# Changing a minibinder against an Actinoalloteichus DUF305 domain-containing protein

Target sequence: MTTRFPLRLVLTSAAAAVGLALTGCSDGGQDTGSGTTGGDTAPNAADIEFARDMVPHQRQALEMAELAPEHTENAEIQELADRIEGTQRPELDQLTSWLEEWDEEVPEDGAGGDGSTSPSASAVPPHGLLSEDELGRLAEAEGDEFDQLWLSMMLINHQGGVDLAQTVLDEGESPEVAELAERVLNTQQAEIDEMQTLLPQG

Starting binder: ISDEFVDFFEDYLNDRIRAYEESDDDEDLEELYLAISRALRQLERVLRGNGTDSQLRRLERWKREFEAATQ

Here is the predicted structure of the unmutated complex.
């Protein structure tokens, strides 16, 4: 067993400065600056990374939600899955539209990661994504087994989405991205709480 | 909490802790560290007040195994 020296520096890549956003827009009266046209809604690297990472995340949640009608009779899971789909499909559309507007590559279906032609050594799903094998297990499950896998995997997915949203709220500069990220954060946190109430009690 | 729920997390954690111990790629190590930490935090949240003694001991074992792997 090989011990790793973790450096720990990666645990919180954002020593997020609280209150940075206050100085951006509160000044008002900037109709005089002919040279200030580019600062209003331009994304920074964190905004772009959020959209790029969130696309495969939302696709995976949609994939899992779409399995529910055929794999379980649990009405509470079916209703939650329907709400997740109704919320996240427009969010996915918005994210892909931003990437296209910014002239950035939209991640391809099913990849999840960044390496489309993957060396096997870097096949770790990032940001709360499930592996292809884990999704395959869900797709073959039925009934109570499906319910428990679905809740487990959707909880992992949602925690990753919450983390992505928090990072861009701390580091992003686009007000439009921040507005979506705040909704994602609030909605997915509420859905995490709901899923915990749906878990079978022992 | 059902054992099937905890068994999924066992598989999830074991796969990723093992990969963490075997990897020498810094980016993979960062993603694995985050994935394992997130899963442990979530499992602890679920089991708080709702876990059997056996389930809580399994959680503590994975926390110790991960802590050892990071040293």

All structures and binding effects here are computed predictions, not experimental findings.

## Step 1: F5D, E21Q and L32F

In the starting binder, F5 packed against target S152, L155 and L199, L32 touched target V124, and E21 had no lasting contact. With F5D, E21Q and L32F, predicted affinity fell sharply. D5 reached only target Q148, F32 stayed on V124, and Q21 remained free. A short, charged aspartate probably could not cover the leucine-rich patch, although no change was tested alone.

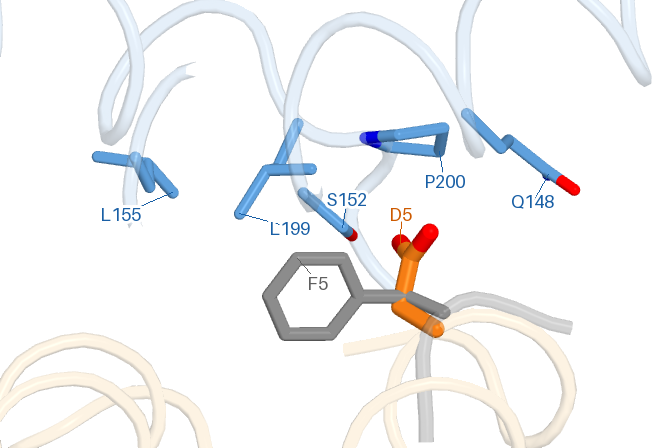
F5D beside target S152, L155 and L199, with the old side chain gray, the new one orange and target residues blue. The close-ups each come from a single predicted structure, whose polar contacts are dashed; only those that persist from model to model count as bonds in the text.

## Step 2: F8V and D28E

Binder F8 lay across target L149, S152, M153 and I156, and D28 rested on target S122 and V124. Predicted binding was weaker after F8V and D28E. V8 lost I156, and E28 only grazed its partners. Valine is hydrophobic but may be too small to span this surface.

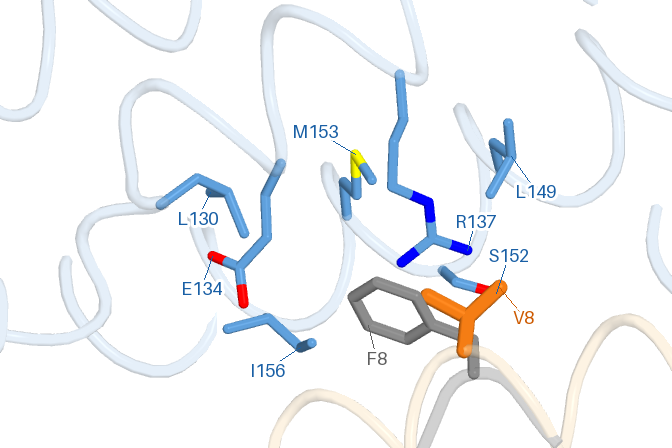
F8V with target L149, S152, M153 and I156.

## Step 3: E31D and R45Q

Binder E31 packed on target P126, while R45 hydrogen-bonded to target Q159 and leaned on Q196. E31D and R45Q increased predicted affinity, and this design became the running best. D31 kept P126, added packing on target H127 and hydrogen-bonded to its backbone, whereas Q45 hardly reached the target. The shorter acid may have placed its carboxylate better against the loop, though the credit belongs to the pair.

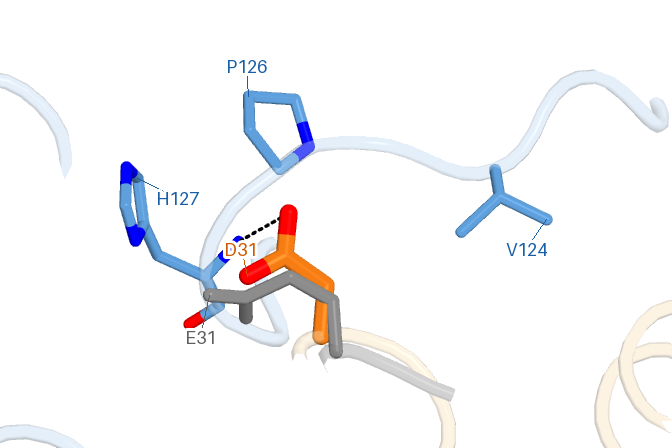
E31D near target V124, P126 and H127.

## Step 4: F5I and F9Y

Binder F5 covered target S152, L155 and L199, and F9 touched target S152 and I156. Together, F5I and F9Y were predicted to impair binding severely. The binder shifted, with Y9 keeping its contacts but I5 touching only target Q148. Isoleucine branches close to the backbone and perhaps lacked the ring's reach.

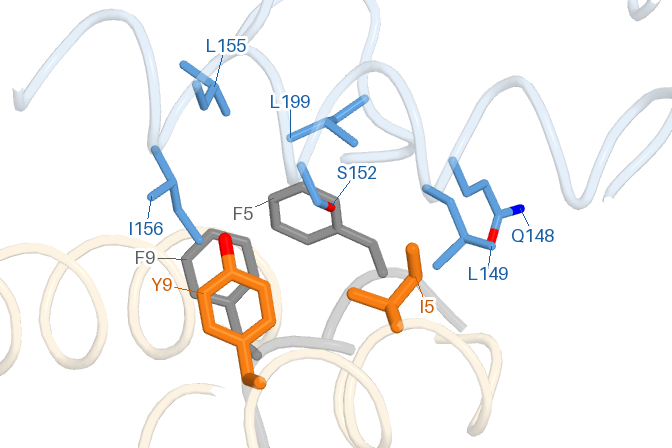
F5I and F9Y with target Q148, S152, L155, I156 and L199.

## Step 5: F5L and L32N

F5L replaced the same binder ring on target S152, L155 and L199, and L32N replaced the leucine beside target V124. Predicted affinity decreased greatly. L5 merely brushed target Q148, S152 and L199, and N32 scarcely met V124. Both positions lost packing, which suggests that hydrophobicity without the proper shape was not enough at position 5.

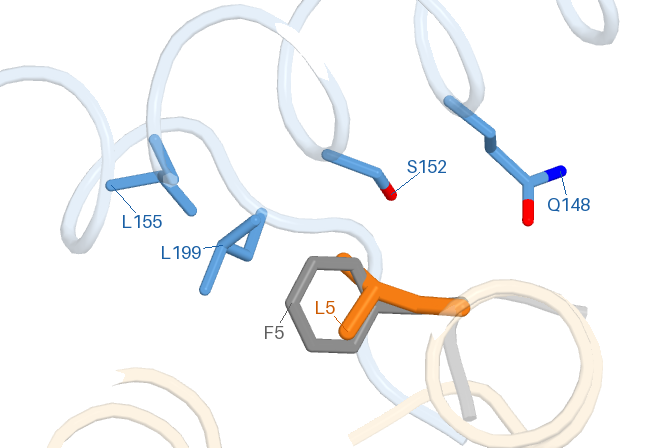
F5L beside target Q148, S152, L155 and L199.

## Step 6: Y12R and D31N

Binder Y12 packed on target I156, and D31 held target P126 and H127. With Y12R and D31N, predicted binding was much weaker. No reliable bound structure emerged, so there were no new contacts to interpret. Either the lost ring or the lost negative charge could have mattered.

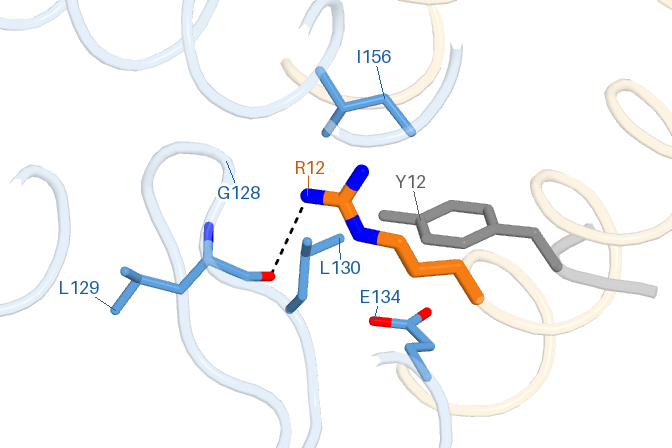
Y12R with target L130, E134 and I156.

## Step 7: F8G and A19M

Binder F8 spanned target L149, S152, M153 and I156, while A19 grazed target V124. F8G and A19M brought a steep fall in predicted affinity, and the binder could not be placed with confidence. Glycine removes the side chain and tends to destabilize helices, making it the likelier cause.

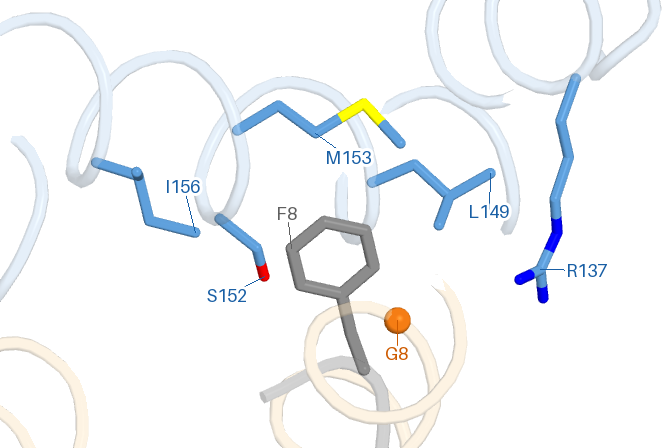
F8G with target L149, S152, M153 and I156.

## Step 8: E4R, A35Q and Q45R

Binder E4 touched target Q148, A35 brushed target G128, and Q45 lay loosely by target Q159 and Q196. Predicted affinity decreased with E4R, A35Q and Q45R. Yet R4 kept Q148, R45 packed on Q196, and Q35 met G128 and hydrogen-bonded to the target P125 backbone. These contacts did not explain the loss.

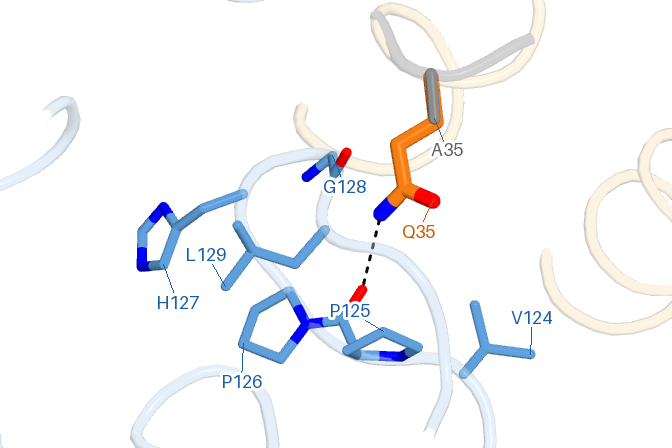
A35Q beside the target loop from V124 to L129.

## Step 9: R16V and T70L

Binder R16 formed a salt bridge with target E134, and T70 had no regular partner. R16V and T70L were predicted to impair binding greatly. V16 lost contact, and the binder moved, with L70 meeting target L11. Removing the positive charge may have been especially costly because binder D15 also sat near E134, where like charges repel.

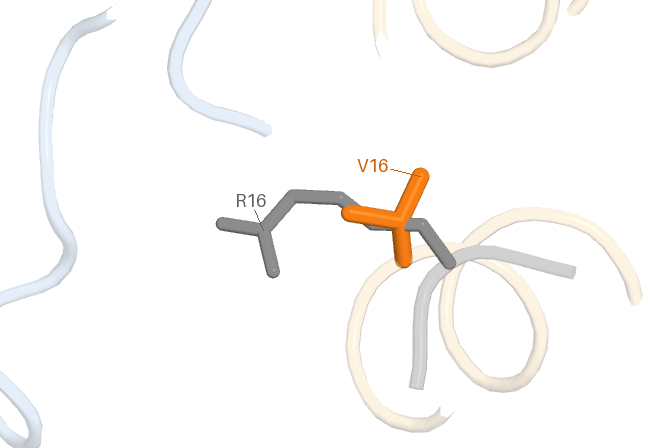
R16V, with the old binder overlaid on the new pose and no target residue near enough to draw.

## Step 10: Y20E, A35Q and R38W

Binder Y20 had no lasting contact, A35 grazed target G128, and R38 packed on target Q159, G160 and D163, forming a salt bridge with the last. After Y20E, A35Q and R38W, predicted affinity fell. In a shifted pose, E20 touched target P6, Q35 again bonded to the P125 backbone, and W38 kept the packing without the salt bridge. The lost charge pair is a plausible cause, but A35Q had also accompanied the decline in step 8.

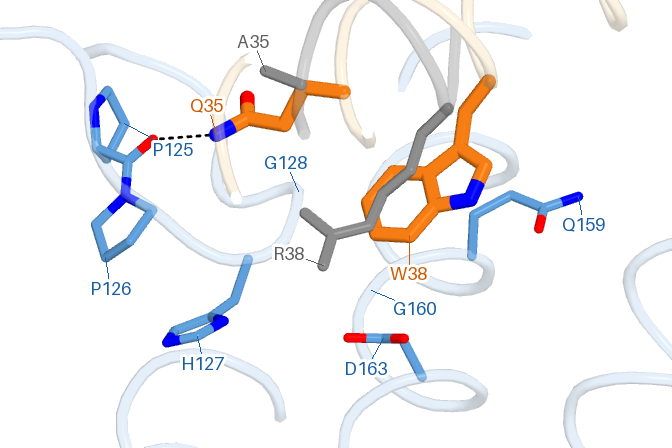
R38W and A35Q with target P125, G128, Q159, G160 and D163.

## Step 11: I1V and N50K

Binder I1 hovered by target residues L199 to G202, and N50 had no steady partner. Predicted binding was stronger with I1V and N50K, which joined the running best. V1 packed on L199, and both new residues made backbone hydrogen bonds with G202. K50 also packed on target L199 and Q201 and hydrogen-bonded to the backbones of Q196, T197 and L199. Lysine suits the exposed carbonyls at a helix end, and the two changes probably secured the target's tail together.

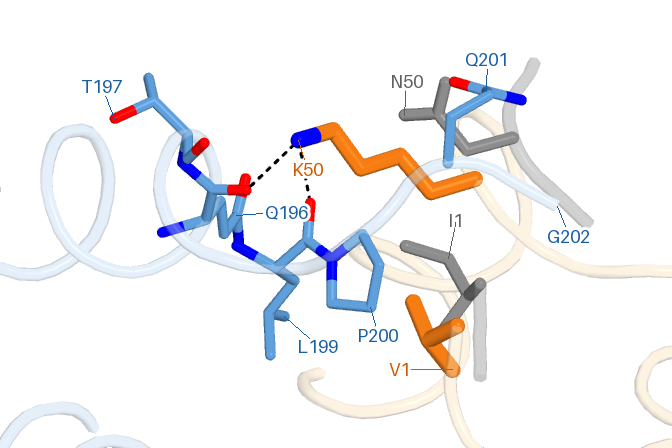
N50K and I1V with target Q196, T197 and L199 to G202.

## Step 12: F5R, F9L and D28W

Binder F5 now packed on target L151, S152, L155 and L199, F9 touched target S152 and I156, and D28 was free. F5R, F9L and D28W left predicted affinity about the same, and were not kept. The pose moved, and L9 lost contact. R5 packed on target Q148, S152 and L199 and hydrogen-bonded to S152, while W28 covered target V124, P125 and P126. Arginine's long chain may have partly replaced the ring, or tryptophan may have offset losses elsewhere.

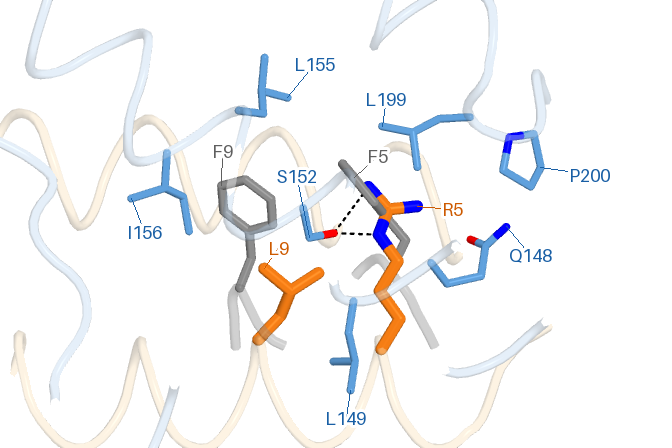
F5R and F9L with target Q148, S152, L155, I156 and L199.

## Step 13: Y12F and T70V

Binder Y12 rested on target L130 and I156, and T70 brushed target T3 and R4. Predicted binding was essentially unchanged by Y12F and T70V, so the running best stood. F12 kept both contacts, suggesting that the ring mattered more than the hydroxyl. V70 made backbone hydrogen bonds near the target's N-terminus, without evident benefit.

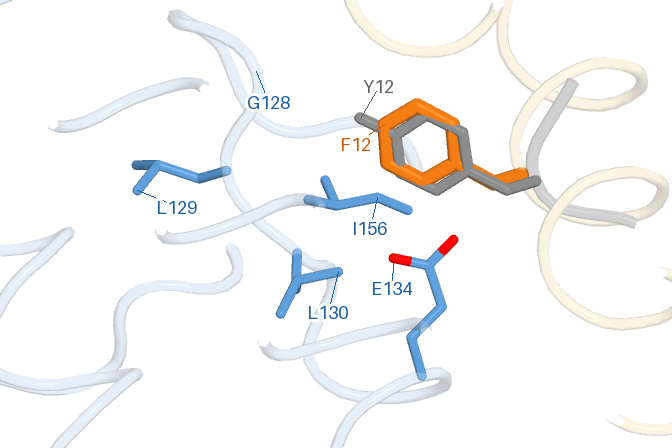
Y12F with target L130, E134 and I156.

## Step 14: D28Q, Q42L and V46I

Binder D28 was free, Q42 packed on target L155 and hydrogen-bonded to its backbone, and V46 touched target Q196 and L199. With D28Q, Q42L and V46I, predicted affinity rose, and all three were carried forward. Q28 stayed free, I46 kept only Q196, and L42 packed on target L155 and I156. Matching leucine to two hydrophobic neighbors probably outweighed the lost hydrogen bond, although that change was not isolated.

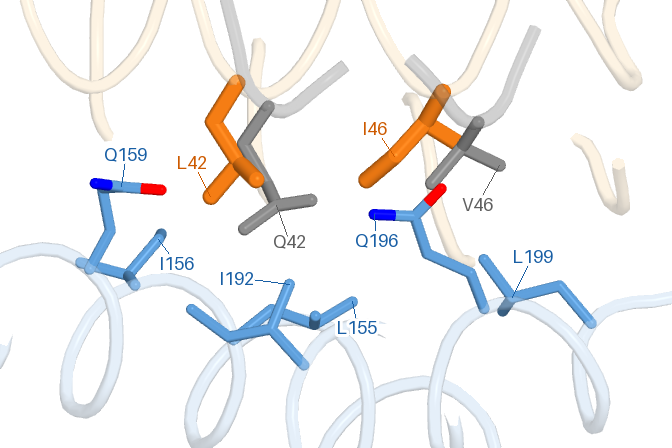
Q42L and V46I with target L155, I156, Q196 and L199.

## Step 15: L32M and E44D

Binder L32 only skimmed target V124, and E44 had no stable contact. L32M and E44D were predicted to impair binding. M32 packed on V124 and D44 remained free, but binder V1 lost its backbone bonds to target P200 and G202. That distant loosening may have contributed, though the local contacts offered no explanation.

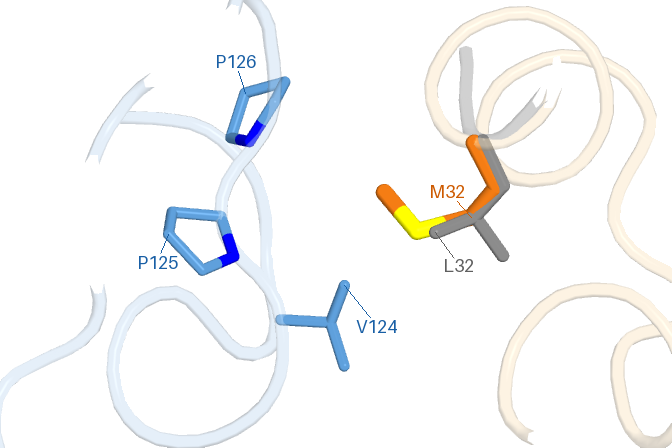
L32M near target V124, P125 and P126.

## Step 16: Y12R and L42M

Binder Y12 packed on target L130 and I156 and hydrogen-bonded to the G128 backbone, while L42 lay on target L155 and I156. Predicted affinity fell steeply with Y12R and L42M. The binder shifted, and M42 traded I156 for target Q159. R12 kept I156 and gained a salt bridge with target E134 and a bond to the L129 backbone, but lost L130. Alongside step 6, this suggested that polar contacts could not replace the ring.

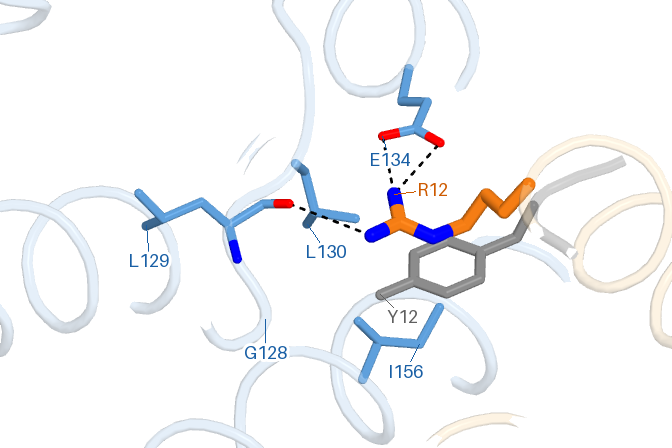
Y12R with target G128, L129, L130, E134 and I156.

## The overall best design

The design from step 14 was the overall best, with much stronger predicted binding than the start and a confidently modelled interface. It carried I1V, D28Q, E31D, Q42L, R45Q, V46I and N50K.

Final binder: VSDEFVDFFEDYLNDRIRAYEESDDDEQLEDLYLAISRALRLLEQILRGKGTDSQLRRLERWKREFEAATQ

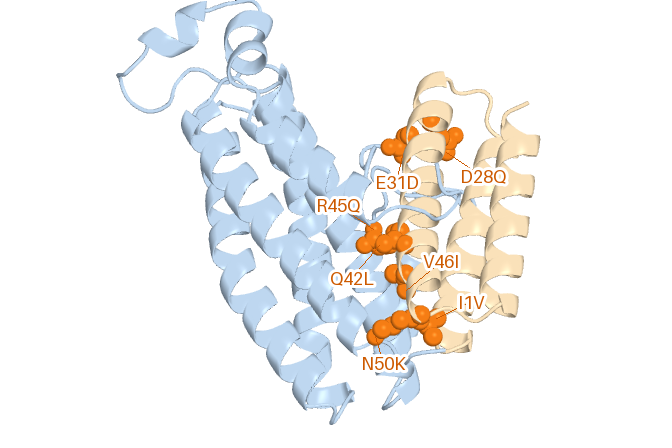
The final complex, with the target pale blue, the binder pale orange and side chains that differ from the start as orange spheres.

## What this target wants from a binder

The predictions favor aromatic rings at binder positions 5, 8 and 12, and leucine at 42, covering target L130 and the helix face from L149 to I156. Position 12 appeared to accept phenylalanine or tyrosine. Around this core, they favor binder R16 and R38 opposite target E134 and D163, D31 against the H127 backbone, and V1 with K50 at the target's tail.

They disfavor smaller side chains at binder positions 5 and 8, arginine at 12, removal of either arginine salt bridge, and possibly glutamine at 35. Arginine at 5 was tolerated in the one combination tried. Because the changes came in groups, each preference is an inference, and added contacts alone did not ensure stronger predicted binding.